# Side-chain choices in a nanobody designed against a DUF493 domain-containing protein

The starting design is a 121-residue nanobody (VHH) modelled against a DUF493 domain-containing protein. Its CDR3 lies mostly on a helical surface, while CDR1 and CDR2 reach a helix end, the following loop and nearby strands.

Target sequence: MDKKIEEFYERLKVELDNSNNWPAEYLFKFIVPTVDDNVMRVENAFDCMGAVIKTTKSKTGKFTSVSVDVTMKNADEIIAKYQEVGTIKGIVSL

Starting nanobody: EVQLVESGGGVVQPGGSLRLSCAASGFDFSFYQMNWYRQAAGIERELIARIKRSGSAYYVDSVKGRFTISRDNSENTMYLQMNSLRAEDTGLYYCAKLQIDIARGSLYLIWGQGTLVTVSS

The two are predicted to dock like this:
Amino acid sequence: MDKKIEEFYERLKVELDNSNNWPAEYLFKFIVPTVDDNVMRVENAFDCMGAVIKTTKSKTGKFTSVSVDVTMKNADEIIAKYQEVGTIKGIVSL
Amino acid sequence: EVQLVESGGGVVQPGGSLRLSCAASGFDFSFYQMNWYRQAAGIERELIARIKRSGSAYYVDSVKGRFTISRDNSENTMYLQMNSLRAEDTGLYYCAKLQIDIARGSLYLIWGQGTLVTVSS
């Protein structure tokens, strides 16, 4: 595993724990290419979590913004979601 | 796109009060923790107060009991009420937002321009 990526997630966990009293609502923002089933793949990652999901296509239709407002149990669960959807080609996590 | 604009700084005598404001734009303000930092001459910026989404606040010992952080999510604005000001509170005050960049694997603070607080007799 890349040392920089491990260090990033360690720092992210500390900041998430400092920012929240768990469980807490967290807002994910993703941008995916509007191809294949990318939007559905992001949505499926949050299935059965009571998430409120909003999607907006770009002006050209080439990209879709996906916002996920969802209650998360802890920082590790948030990091796991970033890692899970990070496998989608061309995704940007904001 | 994220922008933070501080205001409310000025010159005040020891024991006086000031209220700082941080107007935020370009992000969903209500979902984020917000921070106040200050910078005295010749010193790195230091965290002085933090407010969570819930409204829970953290203060460093040097300002605890004298400063109060608050937020108004409907106005996208964070505040710092500073009472019982001392000479050592003189400095440039910044609001800050943590920015997460998953793609680059980075965490960094986005800063406002700062507002100057001078405490002098």
């Amino acid at each position: 595993m890349d040392k920089k990526i491990e260090e990033f997630y360690e720092r992210l966990k500390v900041e998430l724990d400092n920012s929240n009293n768990w469980p807490a609502e967290y807002l994910f923002k993703f941008i995916v290419p509007t191809v294949d089933d990318n939007v559905m793949r992001v949505e499926n990652a949050f299935d059965c979590m009571g998430a409120v999901i909003k999607t907006t296509k770009s002006k050209t239709g080439k990209f879709t913004s996906v916002s996920v407002d969802v209650t998360m149990k802890n920082a590790d669960e948030i990091i796991a979601k970033y890692q899970e959807v990070g496998t989608i080609k061309g995704i940007v996590s904001l | 796109e994220v922008q933070l604009v501080e205001s409310g700084g000025g010159v005040v005598q020891p024991g006086g009060s000031l209220r700082l404001s941080c107007a935020a734009s370009g992000f969903d303000f209500s979902f984020y923790q917000m921070n106040w930092y200050r910078q005295a001459a010749g010193i790195e910026r230091e965290l002085i107060a933090r407010i969570k989404r819930s409204g829970s606040a953290y203060y460093v010992d040097s300002v605890k009991g004298r400063f109060t952080i608050s937020r108004d999510n409907s106005e996208n604005t964070m505040y710092l009420q500073m009472n019982s000001l001392r000479a050592e509170d003189t400095g440039l005050y910044y609001c800050a937002k943590l920015q997460i960049d998953i793609a680059r694997g980075s965490l960094y603070l986005i800063w406002g321009q700062g507002t100057l607080v001078t405490v002098s007799s």

All structures and effects here come from computation, not from experiment. Numbering is sequential along each chain and follows no antibody scheme.

In CDR3, I100, I102 and L107 cover a largely hydrophobic patch around target F8, L12 and Y82, with L98 against target E15. In CDR2, K52 hydrogen-bonds to the target's N20 backbone and to N21, and R53 forms a salt bridge with target E25. In CDR1, Q33 touches target S19, F31 rests on target L27 and D69, and D28 pairs with target K29.

Each mutant is built on the best nanobody so far, the template, and compared with it.

## 1. K52->R and L107->P

After K52->R and L107->P, predicted affinity is lower, so neither is kept. The mutant has no reliable pose to inspect. Proline may distort CDR3 and remove leucine's packing on target F8, R11 and L12, but this pair cannot separate the two effects.

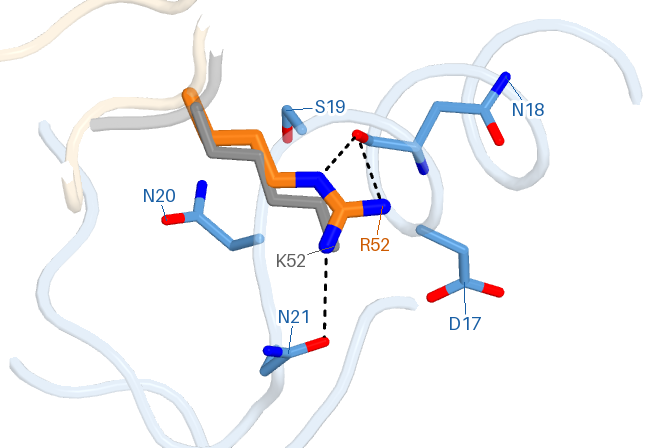
K52->R beside target S19, N20 and N21, with the old side chain gray, the new one orange and target residues blue. Here and below, any dashes link polar atoms that lie close in one sampled model; some don't hold up in repeat predictions, and the text doesn't count them.

## 2. F31->Y and L98->F

With the template as the baseline, F31->Y and L98->F leave predicted affinity about level. Tyrosine keeps the packing on target L27 and D69 and adds a hydrogen bond to D69, while F98 meets target E15 as leucine does. The new bond may only repay the cost of displacing water. The template stays.

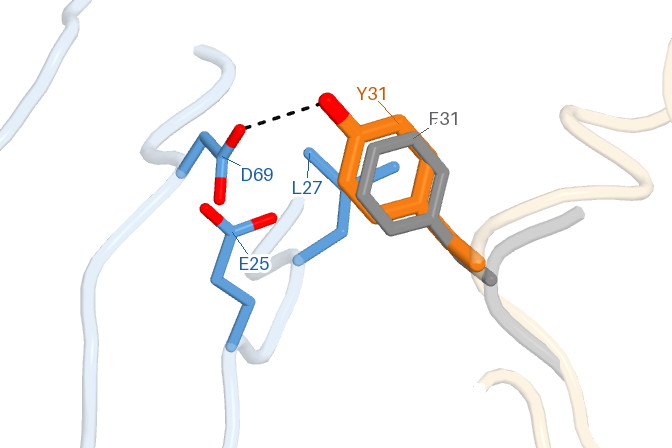
F31->Y with target E25, L27 and D69.

## 3. D28->P

As for D28->P, modelled binding is essentially unaffected. Proline still touches target L27 but gives up the salt bridge to K29, which suggests that this charge pair contributes little here. The template keeps D28.

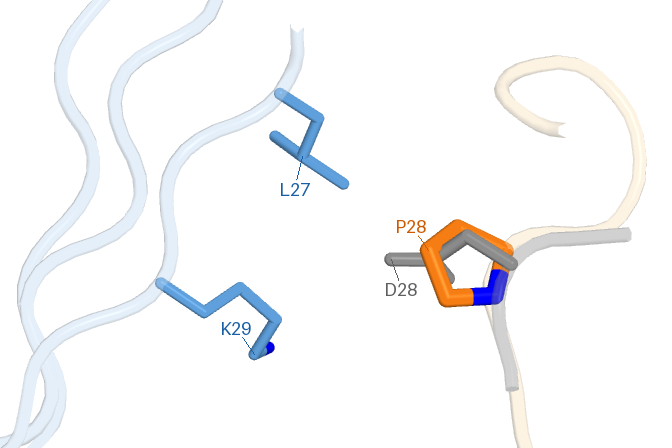
D28->P next to target L27 and K29.

## 4. D101->F

Predicted target engagement with D101->F is comparable to the template's. Aspartate only grazes target F8, whereas phenylalanine rests on target L94, and binder I102 gains a backbone hydrogen bond with target S93. The added contacts bring no evident benefit, and the substitution is set aside.

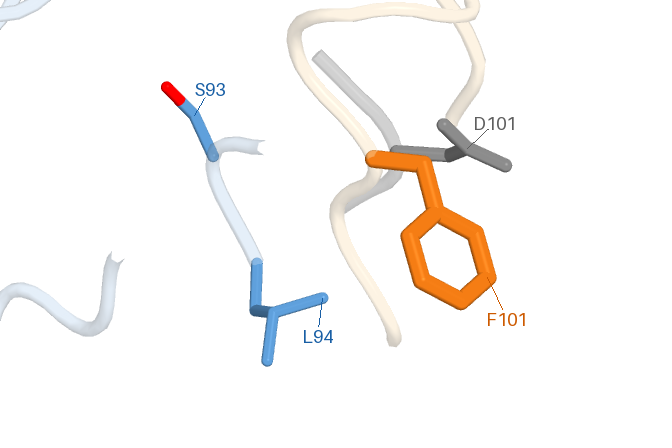
D101->F near target S93 and L94.

## 5. L107->N

The L107->N mutant is expected to lose affinity and is dropped. It cannot be placed on the target with confidence. Asparagine is close to leucine in size but polar, so the likely cost is lost hydrophobic packing against target F8, L12 and the aliphatic part of R11.

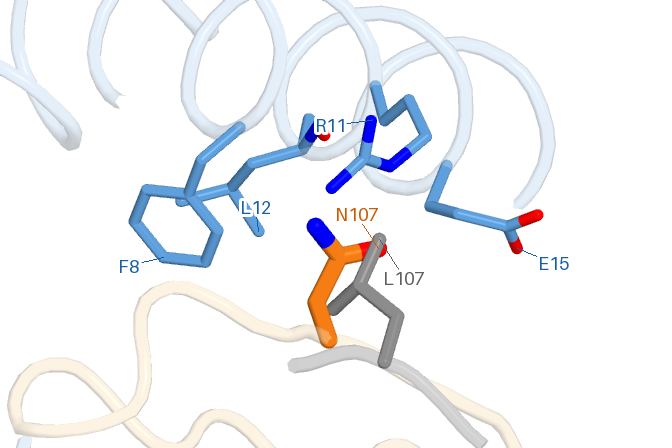
L107->N among target F8, R11, L12 and E15.

## 6. D101->A

With D101->A, the modelled complex stays about as stable as before. Both residues make only glancing contact with target F8, so the carboxylate seems dispensable. The template is unchanged.

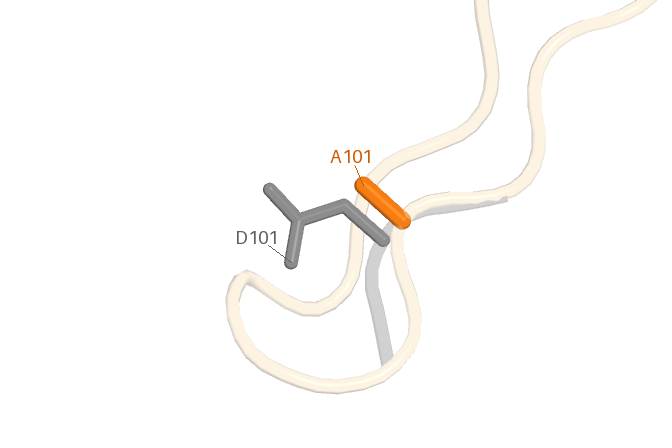
D101->A, with no target residue close enough to draw.

## 7. G105->I

After G105->I, computed affinity is about the same. Glycine scarcely reaches target F8 and R11, while isoleucine sits against target I5 and F8. A hydrophobic group should suit that helix face, so the contacts alone do not explain the flat result. G105 stays.

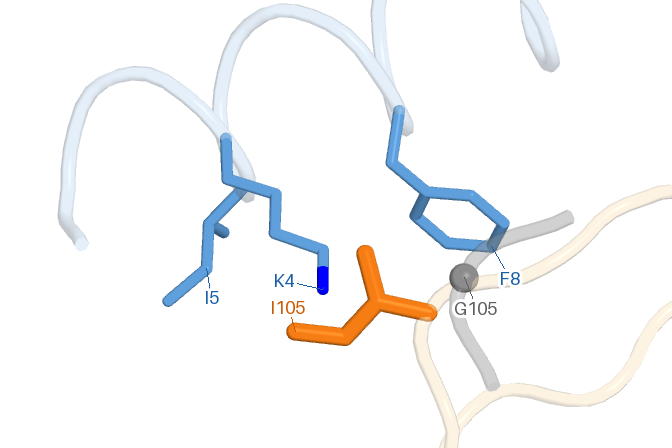
G105->I facing target K4, I5 and F8.

## 8. D101->S

Relative to the template, D101->S holds predicted affinity at baseline and is not adopted. Serine, like aspartate, merely brushes target F8. A small polar group apparently has as little to do here as alanine's methyl.

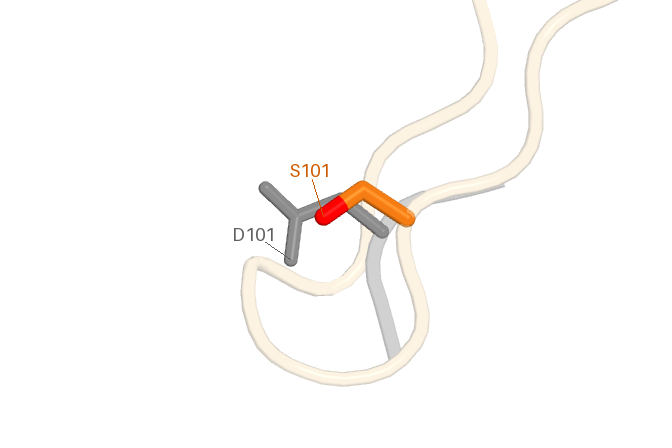
D101->S, with no target residue within drawing range.

## 9. Q33->S and I102->Y

In the case of Q33->S with I102->Y, predicted binding hardly moves. Serine stays against target S19 and adds a hydrogen bond to it. Tyrosine retains isoleucine's contacts with target F8, Y82 and S93 and hydrogen-bonds to target Y9. The ring seems to fit in this setting, but neither substitution is carried forward.

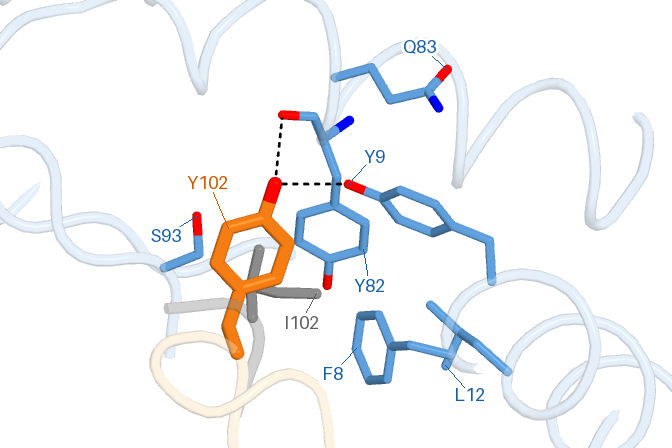
I102->Y among target F8, Y9, Y82 and S93.

## 10. L98->G and A103->I

Under L98->G and A103->I, computed target engagement is reduced, and both are discarded. No trustworthy pose emerges. Glycine removes the side chain lying on target E15 and may loosen CDR3, while isoleucine adds bulk where alanine has no steady contact. Either could be responsible.

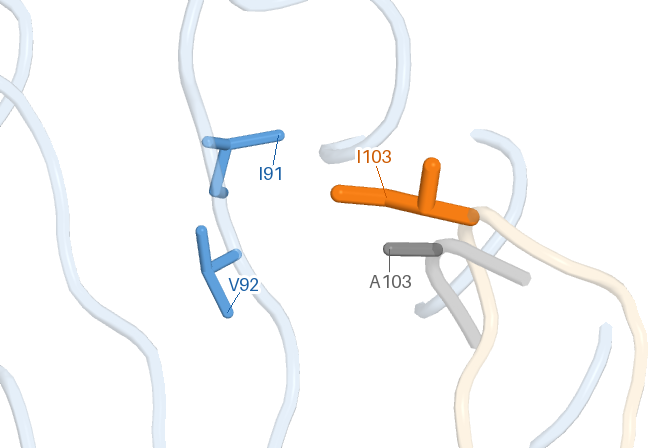
A103->I near target I91 and V92.

## 11. R53->H and A103->V

The mutant with R53->H and A103->V is predicted to keep roughly the template's affinity. Histidine trades arginine's salt bridge and backbone hydrogen bond at target E25 for packing on target L27 and D69 and a hydrogen bond to D69. V103, like alanine, finds no lasting contact.

The pose also shifts. Binder K52 picks up hydrogen bonds to target N20 and the E25 backbone, F31 moves from target D69 to K29, and D28 and Q33 lose their packing on target L27 and S19, respectively. Gains and losses plausibly cancel, and the template stands.

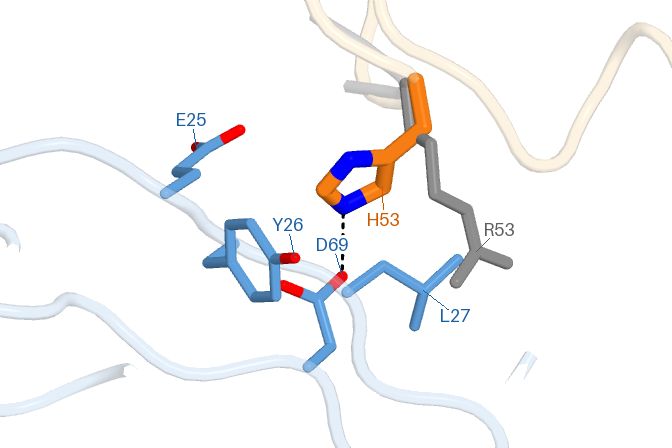
R53->H with target E25, L27 and D69, the old binder laid onto the new pose.

## 12. G105->L

Owing to G105->L, the modelled complex strengthens, and this mutant becomes the template. Leucine lies against target K4, I5 and F8, a surface that glycine leaves mostly uncovered. Since isoleucine gives no gain, shape probably matters as well as hydrophobicity. Leucine branches farther from the backbone, which may help it reach K4 or sit more easily in the loop.

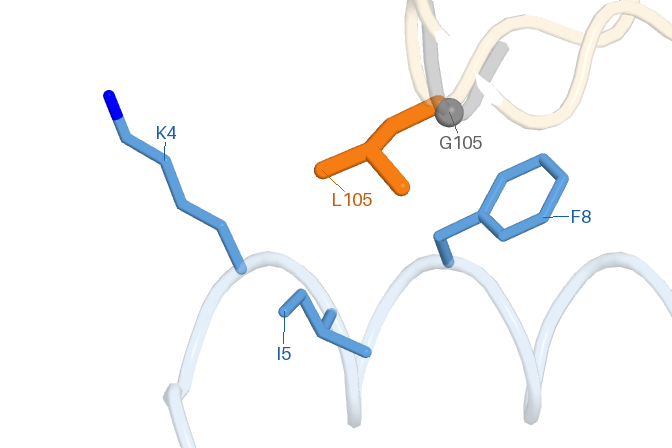
G105->L facing target K4, I5 and F8.

## 13. F31->V

After F31->V, predicted affinity is much the same. Valine keeps the contact with target L27 but not D69. Binder D28 loses its salt bridge to target K29, while Q33 gains a hydrogen bond to target S19. An aromatic ring appears optional here, though the template retains it.

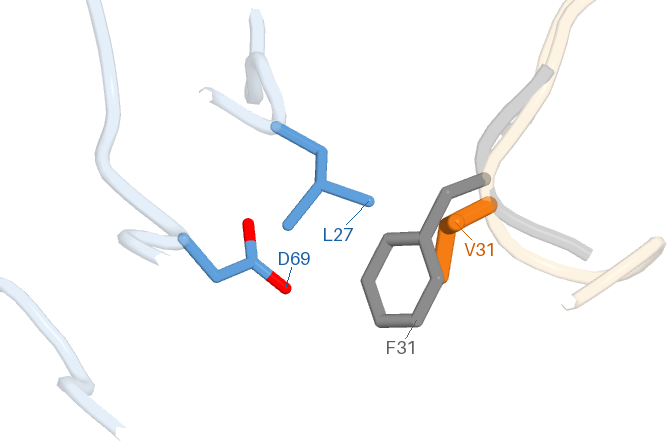
F31->V beside target L27 and D69.

## 14. K52->R

Compared with the template, K52->R raises predicted affinity and is carried forward. In this template lysine only rests on target S19. Arginine keeps that contact and hydrogen-bonds to the S19 backbone, plausibly because its longer, donor-rich side chain can reach the carbonyl. This points to L107->P as the problem in mutant 1, although the backgrounds differ.

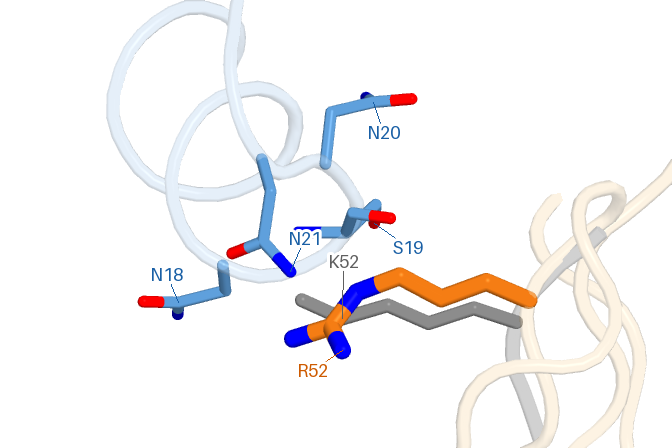
K52->R beside target N18, S19, N20 and N21.

## 15. D28->N and I102->Y

With D28->N and I102->Y, predicted binding suffers badly, and the pair is rejected. There is no dependable pose. Asparagine removes the charge that pairs with target K29, and tyrosine replaces a residue that packs against target F8, Y82 and S93 and now shares a backbone hydrogen bond with S93.

Losing that charge is tolerated in mutant 3, as is Y102 in mutant 9. The combination or the changed template may be at fault, and neither substitution can be blamed alone.

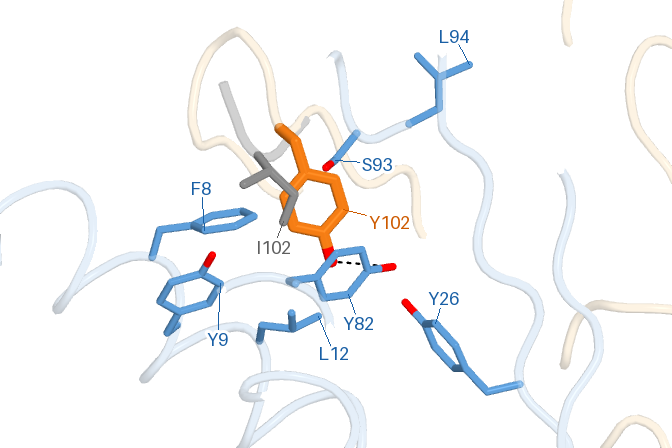
I102->Y surrounded by target F8, Y9, L12, Y82 and S93.

## 16. Q33->H

The effect of Q33->H on predicted engagement is negligible, so it is not kept. Histidine still touches target S19 but loses glutamine's hydrogen bond to it. Binder R50 meanwhile gains packing on target N18 and a hydrogen bond to its backbone, which may compensate.

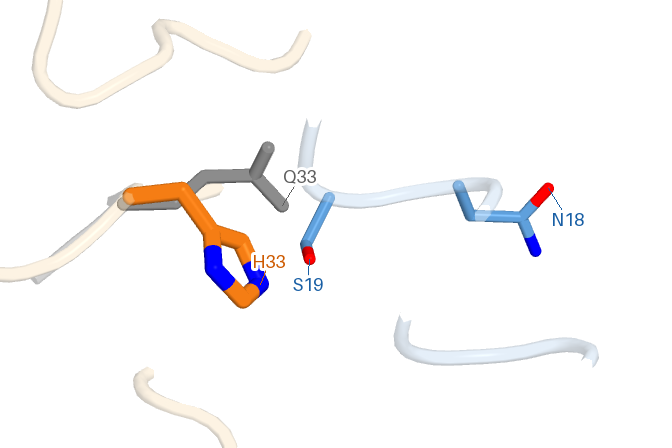
Q33->H near target N18 and S19.

## 17. Q33->A and D101->N

The mutant with Q33->A and D101->N is predicted to gain a great deal of affinity and becomes the template. Alanine touches target S19 without glutamine's hydrogen bond. N101 skims target F8 and S93 much as aspartate does, and also L94.

Nearby, binder R50 settles on target N18, and R52 moves its hydrogen bond from the target's S19 backbone to that of N18 while gaining contact with N21. Binder Y32 loses contact with target L27. A smaller residue 33 may make room for the arginines, and a neutral residue 101 may help CDR3, but neither substitution is tested alone.

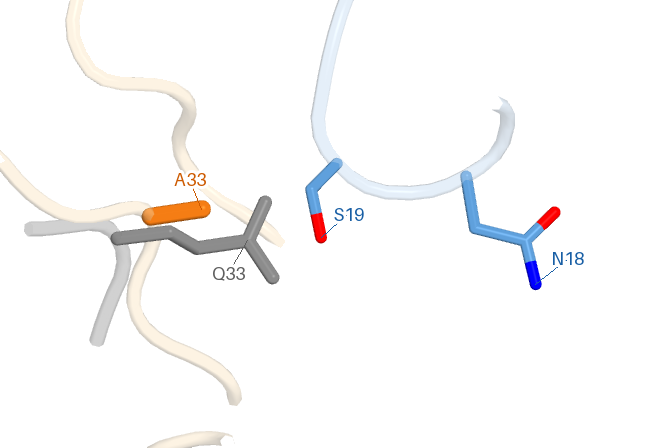
Q33->A near target N18 and S19.

## What this target wants from a binder

The best design is mutant 17, which carries Q33->A, K52->R, D101->N and G105->L. It has a confidently modelled interface and is predicted to bind far better than the start.

Final nanobody: EVQLVESGGGVVQPGGSLRLSCAASGFDFSFYAMNWYRQAAGIERELIARIRRSGSAYYVDSVKGRFTISRDNSENTMYLQMNSLRAEDTGLYYCAKLQINIARLSLYLIWGQGTLVTVSS

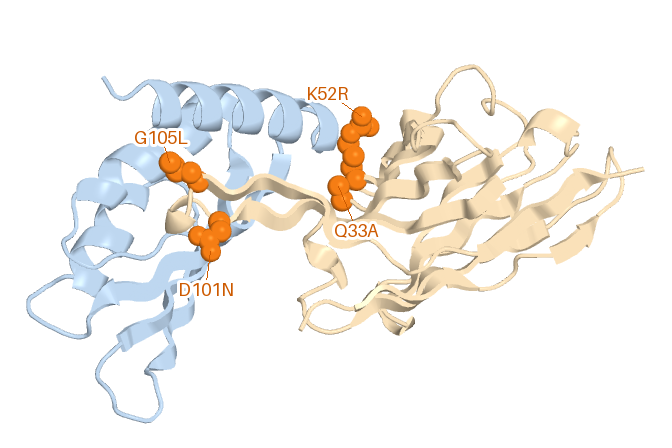
The whole final complex, with the target pale blue, the binder pale orange and side chains that differ from the start as orange spheres.

The predictions favor aliphatic CDR3 side chains along the target helix from I5 to E15, supplied by binder L98, I100, I102, L105 and L107. Leucine is preferred to glycine or isoleucine at 105. The backbones of I102 and A103 also hydrogen-bond to that of target S93.

At the polar target stretch from N18 to N21, they favor hydrogen-bond donors, notably arginine at binder position 52, accompanied by R50 and S56. Alanine at 33 is favored together with asparagine at 101. On the strands, binder D28 pairs with target K29, R53 pairs with target E25 and D69, and F31 covers target L27, though each of these binder positions tolerates some replacement.

The predictions argue against a polar residue such as asparagine at 107 and, less directly, against proline there. They also disfavor G98 with I103, and N28 with Y102. Adding a hydrogen bond or contact often leaves predicted affinity unchanged, so judge each substitution in the background where it will be used.